# Designing a minibinder against a Bacteroidota response regulator

Our target is a response regulator from Bacteroidota, or possibly one domain of it. The site is a patch of helices and loops where hydrophobic side chains sit beside several aspartates.

Here is the target: MSKVDKILVYLADDDFDDRELFVDALSELPLSTEILQFSNGIELMDCLFTNKTLPHIIFLDLFMPYMDGFDCLLDIRNFTKFKNIKIVVYSSVFQEREVRQLREDGANGYIQKPNSYIVLKNLIYKAIHSLSSQPNESSHFEILI

And here is our starting minibinder, 63 residues long: LSERMRNFVALVYREVWERIKGKSRRRRREVMKGVFAILNAAMALPEEDVDFDGTRARSLALA

Predicted structure:
């Protein structure tokens, strides 16, 4: 018997082309998902607070207007209602110091935006698949490159 | 949480953020730390004990 519930995914990224590419990649994976997209941190936070269901995983871009991903991560982790949401940072820039700080701030993973669509599909799959194999505990952190 | 509580929390959060969005990251973190302490406490209360009329919401947003 299939026990697969839809995996609720949030994607916060101000770049329309990056969001479109992500959605296309996700749609081609053998996963039952539902996705909501946000173009900035304020839209993301508003939905998190108002929606009666919470996402299983958030893919969070760091550099967004109005409210960036650094602020979002910290605010999400300060709210006890959101403690079990997996947060994967999804950024075009990799710097070890920033990744270490993101881990300390409560991110569960980091994806550097790849140049290859096939790599993107693989990285998204790995991030979502780990939900079923590893409980979403705040102390766990994966770098997905 | 009820829809009323969710909308209350969202309102307070948005109003505070609008006030502090031009401040340094250090200042924003300082303010939000206090705001989340208040919001987390409010969400632990029974709904009948929460004042939704906007007087408390305005006070929290101005903090």
């Amino acid at each position: 018997m299939s026990k697969v519930d839809k995996i609720l995914v949030y994607l916060a990224d101000d770049d329309f082309d990056d969001r479109e590419l992500f959605v296309d990649a996700l749609s081609e994976l053998p996963l039952s998902t539902e996705i909501l997209q946000f173009s900035n941190g304020i839209e993301l936070m508003d939905c998190l607070f108002t929606n009666k269901t919470l996402p299983h995983i958030i893919f969070l871009d760091l550099f967004m207007p109005y409210m960036d991903g650094f602020d979002c991560l910290l605010d999400i982790r300060n709210f006890t209602k959101f403690k079990n949401i997996k947060i994967v940072v999804y950024s075009s820039v990799f710097q070890e110091r920033e990744v270490r700080q993101l881990r300390e701030d409560g991110a569960n993973g980091y994806i550097q935006k790849p140049n290859s669509y096939i790599v993107l599909k693989n990285l998204i799959y790995k991030a979502i698949h780990s939900l079923s194999s590893q409980p979403n505990e705040s102390s766990h952190f994966e770098i997905l490159i | 949480l009820s829809e009323r509580m969710r909308n209350f929390v969202a309102l307070v959060y948005r109003e505070v953020w609008e006030r502090i969005k031009g401040k340094s990251r250090r200042r924003r973190r300082e303010v939000m730390k206090g705001v989340f302490a208040i919001l987390n406490a409010a969400m632990a209360l029974p709904e009948e004990d929460v004042d939704f009329d906007g007087t408390r919401a305005r006070s929290l947003a101005l903090a």

The binder's first helix lies against target residues I42, M45, F49 and M67. Its second runs from the target's acidic D68 and D71, past D75, to F79. Every structure and binding effect here is computed rather than measured, so any of them may be mistaken. We compare each trial with the parent, the best design up to that point.

1. We begin in helix 1 with R6Q, and predicted affinity decreases. Arginine touches the target's T50, N51 and K52 and hydrogen-bonds to the T50 backbone, whereas glutamine only rests against T50. New contacts elsewhere apparently cannot make up for the shorter reach, so arginine stays.

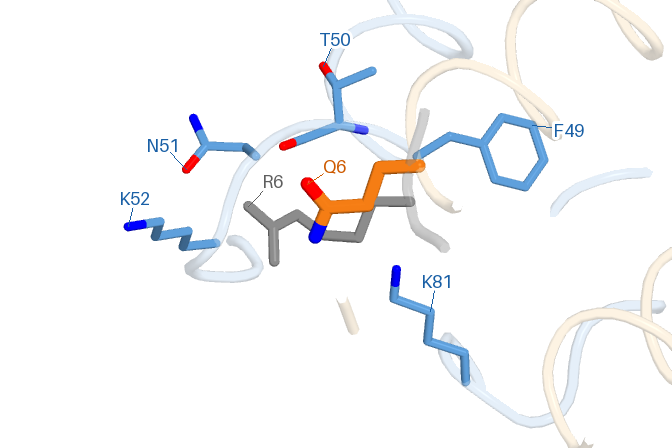
R6Q near target T50, N51 and K52, with the old side chain gray, the new one orange and target residues blue. Each close-up shows one of several predicted models, with close polar atoms joined by dashes; the text follows the consensus of the predictions, so the two can differ.

2. V9L, also in helix 1, comes out ahead in the prediction. Valine meets only the target's F49, while leucine reaches F79 too, and the binder's A10 now settles against F49. The larger hydrophobic side chain probably fills the space by these rings better. We carry V9L forward.

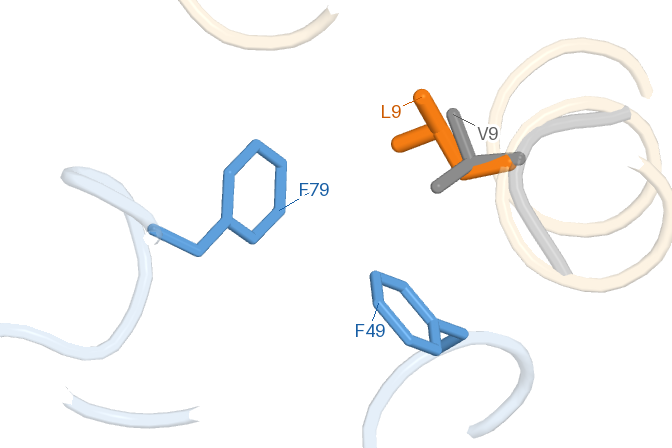
V9L beside target F49 and F79.

3. In helix 2, R29H is predicted to be neutral. Histidine keeps contact with the target's L74 but gives up salt bridges to D71 and D75, which suggests those charge pairs add little overall. The parent stands.

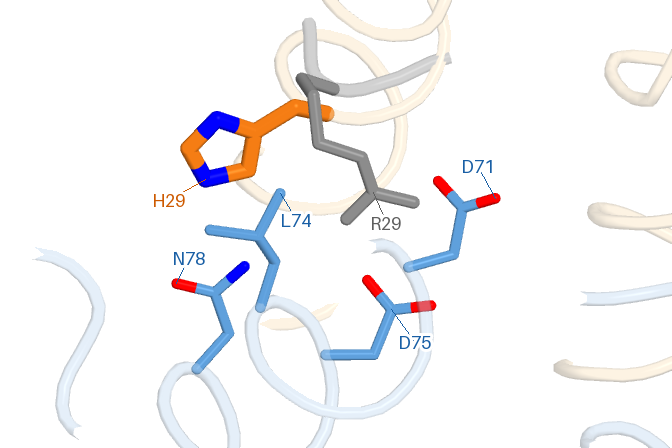
R29H with target D71, L74, D75 and N78.

4. Now we make two helix 1 replacements, L11G and Y13H, which together are predicted to stabilize the complex. Position 11 has no lasting target contact either way. Histidine 13 no longer presses against the target's D75, yet preserves tyrosine's hydrogen bond to it and the contacts with M45, F49 and M67. The smaller ring may suit this partly polar spot, but we cannot separate the two replacements. Both enter the parent, where binder W17 gains a hydrogen bond to the target's Y66 backbone, and binder R29 a salt bridge to target D105.

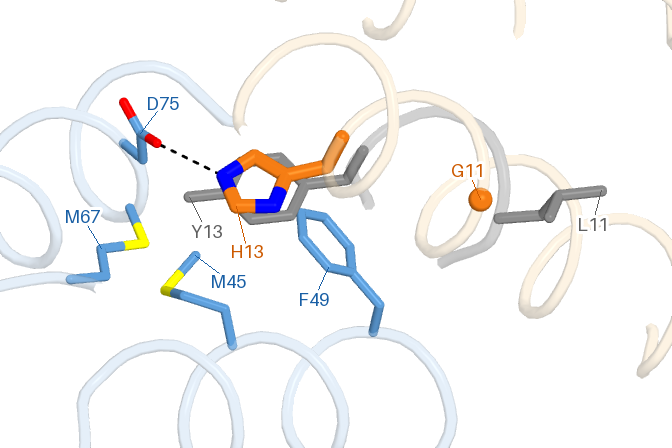
Y13H and L11G, shown with target M45, F49, M67 and D75.

5. With N7R in helix 1, predicted affinity is essentially unchanged. Asparagine only grazes the target's T50, and arginine finds no regular partner, so there seems little to lose or gain. We keep asparagine.

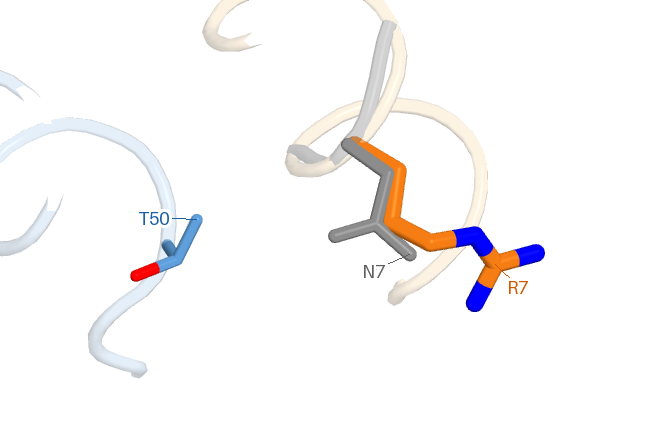
N7R near target T50.

6. R25M, in helix 2, comes out level in the prediction. Methionine still lies against the target's F70 but cannot form arginine's salt bridges with D68 and D71. Those bridges appear dispensable, and the parent stays as it is.

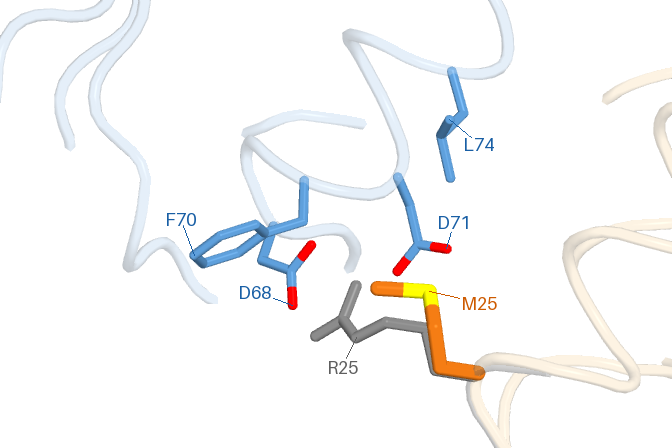
R25M among target D68, F70, D71 and L74.

7. Back in helix 1, W17F is predicted to make little difference. Phenylalanine retains the target's M67 and D71, losing I42 and the hydrogen bond to the Y66 backbone. A single aromatic ring may be enough here, though we continue with tryptophan.

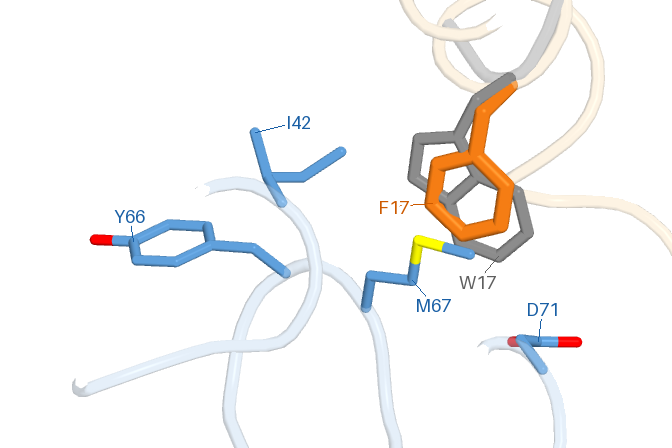
W17F with target I42, Y66, M67 and D71.

8. K33D reverses a charge in helix 2, and predicted affinity holds steady. Lysine hardly reaches the target's N78, while aspartate hydrogen-bonds to it. Meanwhile, binder R29 loses its bridge to target D105, and binder M32 its contact with target D75. These changes may cancel, and we leave K33D aside.

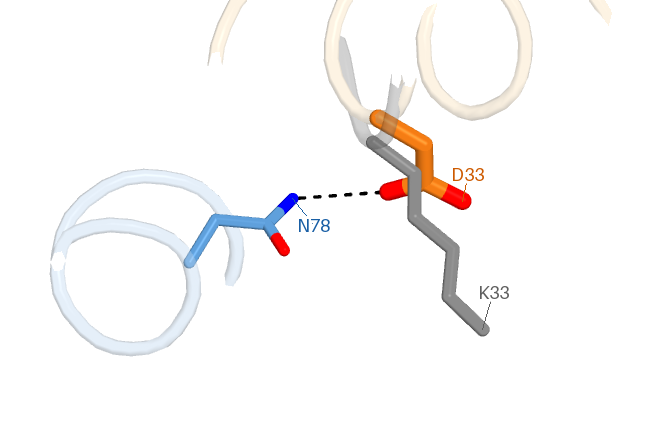
K33D next to target N78.

9. R29N is predicted neither to stabilize nor to destabilize the complex. Asparagine keeps the target's L74 and drops the D105 salt bridge, again suggesting that this position needs no positive charge. Arginine remains.

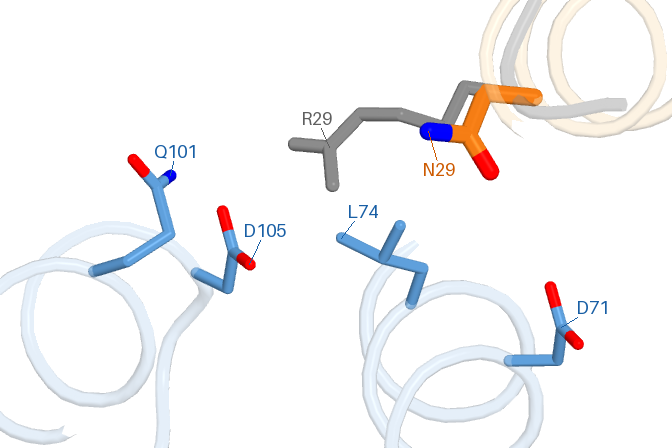
R29N with target D71, L74, Q101 and D105.

10. L39R, further along helix 2, ties with the parent in the prediction. Leucine just brushes the target's F79, whereas arginine lies against it and forms a salt bridge with D75. However, binder R6 rearranges its contacts and binder W17 loses its hydrogen bond to target Y66, perhaps offsetting the gain. We stay with leucine.

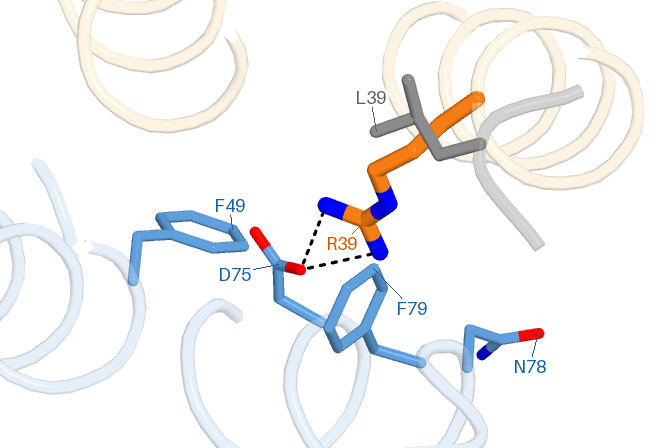
L39R near target F49, D75, N78 and F79.

11. Next comes R25S, which is predicted to be neutral. Serine loses the target's F70 as well as the bridges to D68 and D71. Even the contact that methionine preserved therefore seems optional. The parent is unchanged.

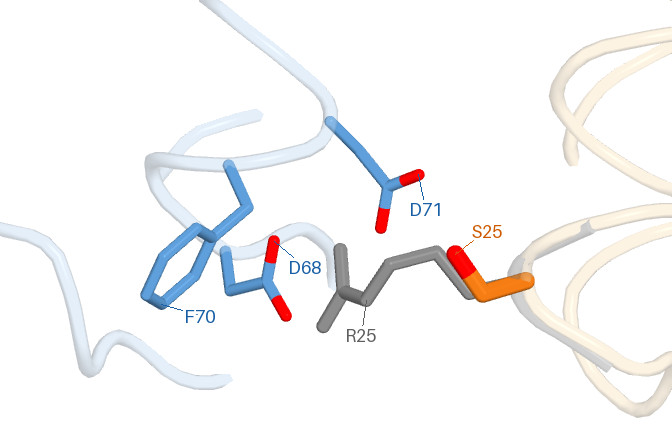
R25S alongside target D68, F70 and D71.

12. F36Y adds a hydroxyl group in helix 2, and predicted affinity decreases sharply. Phenylalanine nestles among the target's F49, D75, N78 and F79. Tyrosine gains a hydrogen bond to D75 but loses F49. A likely reading is that accommodating a polar group disturbs the aromatic cluster, at a cost the new bond cannot repay. We retain phenylalanine.

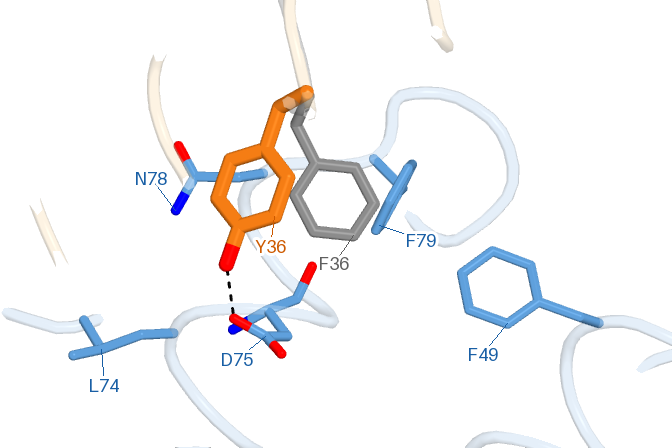
F36Y amid target F49, D75, N78 and F79.

13. R29Q leaves predicted affinity about where it is. Like asparagine, glutamine touches the target's L74 without bridging to D105, which fits a position tolerant of varied polar side chains. We do not adopt it.

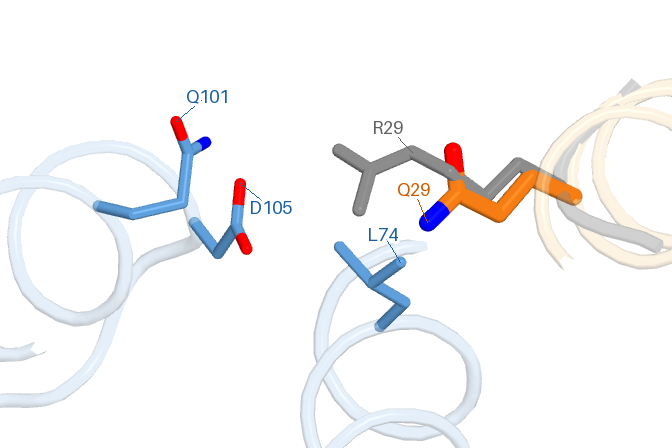
R29Q with target L74, Q101 and D105.

14. The pair L9M and F36K is predicted to be strongly deleterious. Methionine 9 keeps leucine's contacts with the target's F49 and F79. Lysine 36 gains a salt bridge to target D75 and a hydrogen bond to the L74 backbone but, like tyrosine, loses F49. That parallel makes position 36 the likelier cause, although neither replacement is tested alone. Both are discarded.

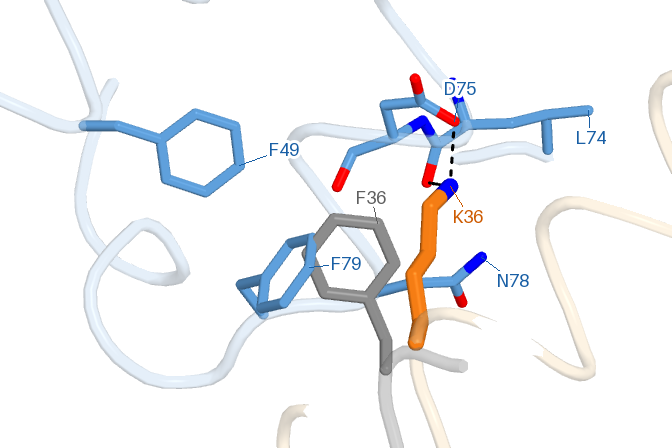
F36K among target F49, L74, D75, N78 and F79.

15. R29E and N40D, both in helix 2, together come out even in the prediction. Glutamate 29 stays on the target's L74 and trades the D105 bridge for a hydrogen bond to N78. Aspartate 40 keeps target F79 and a hydrogen bond to T80 but, lacking asparagine's amide donor, loses the bonds to the N78 and T80 backbones. Opposing effects could be hidden in this pair, and we take neither forward.

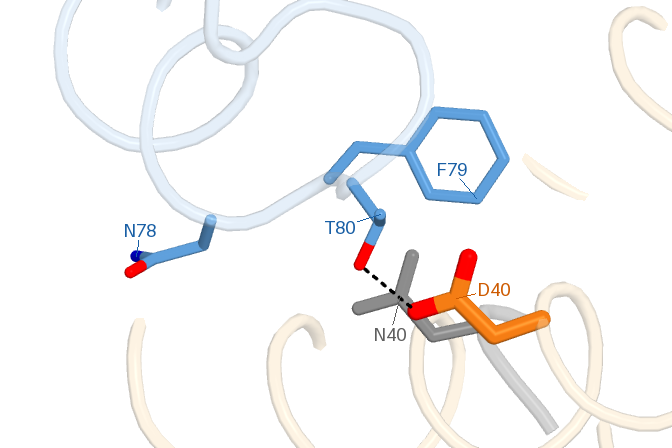
N40D beside target N78, F79 and T80.

16. T55V, in helix 3, is predicted to be beneficial. Neither threonine nor valine makes sustained contact with the target, so the contacts do not explain this result. Swapping a hydroxyl for a methyl might help the binder's own fold. T55V joins the parent.

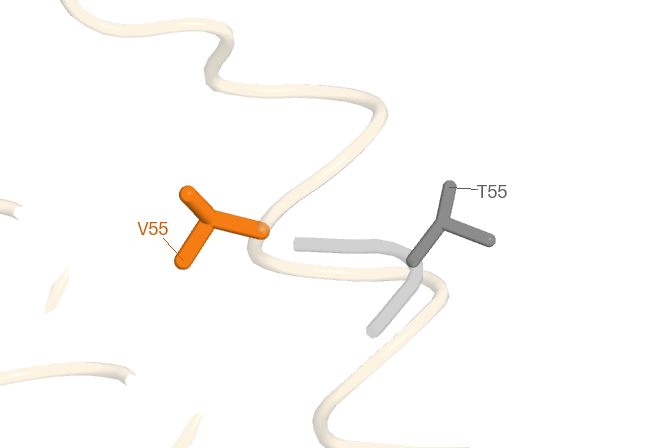
T55V, with the old binder laid onto the new pose and no target residue close enough to draw.

The best design overall carries V9L, L11G, Y13H and T55V. It comes out far ahead of the start in the prediction, and its interface is modelled with confidence.

Its sequence is: LSERMRNFLAGVHREVWERIKGKSRRRRREVMKGVFAILNAAMALPEEDVDFDGVRARSLALA

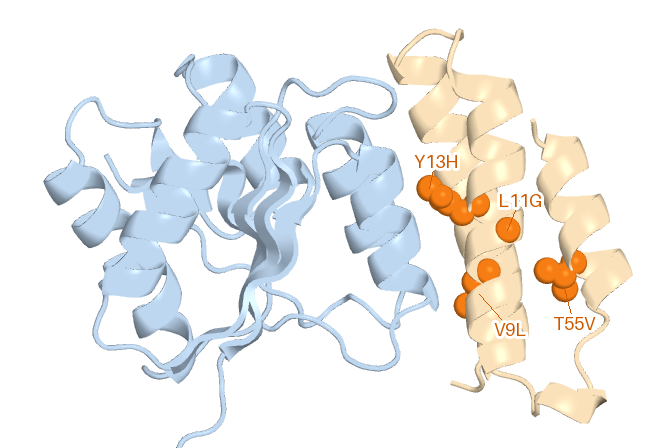
The final complex, with the target pale blue, the binder pale orange and side chains that differ from the start as orange spheres.

So what does this target want? Above all, the predictions favor hydrophobic contact with its F49 and F79, supplied by phenylalanine at binder position 36 and leucine at 9. They prefer arginine to glutamine at 6, reaching the target's T50 and K52. At 17, either tryptophan or phenylalanine serves to cover target M67. They also favor histidine at 13, bonded to target D75 and tested only together with glycine at 11, and valine at 55, away from the interface.

Binder positions 25 and 29 accept every replacement tried, so salt bridges there seem to add little predicted affinity despite the acidic surface. The thing to avoid is a hydroxyl or a charge at binder position 36: both designs that trade its contact with target F49 for polar bonds fall far behind in the prediction.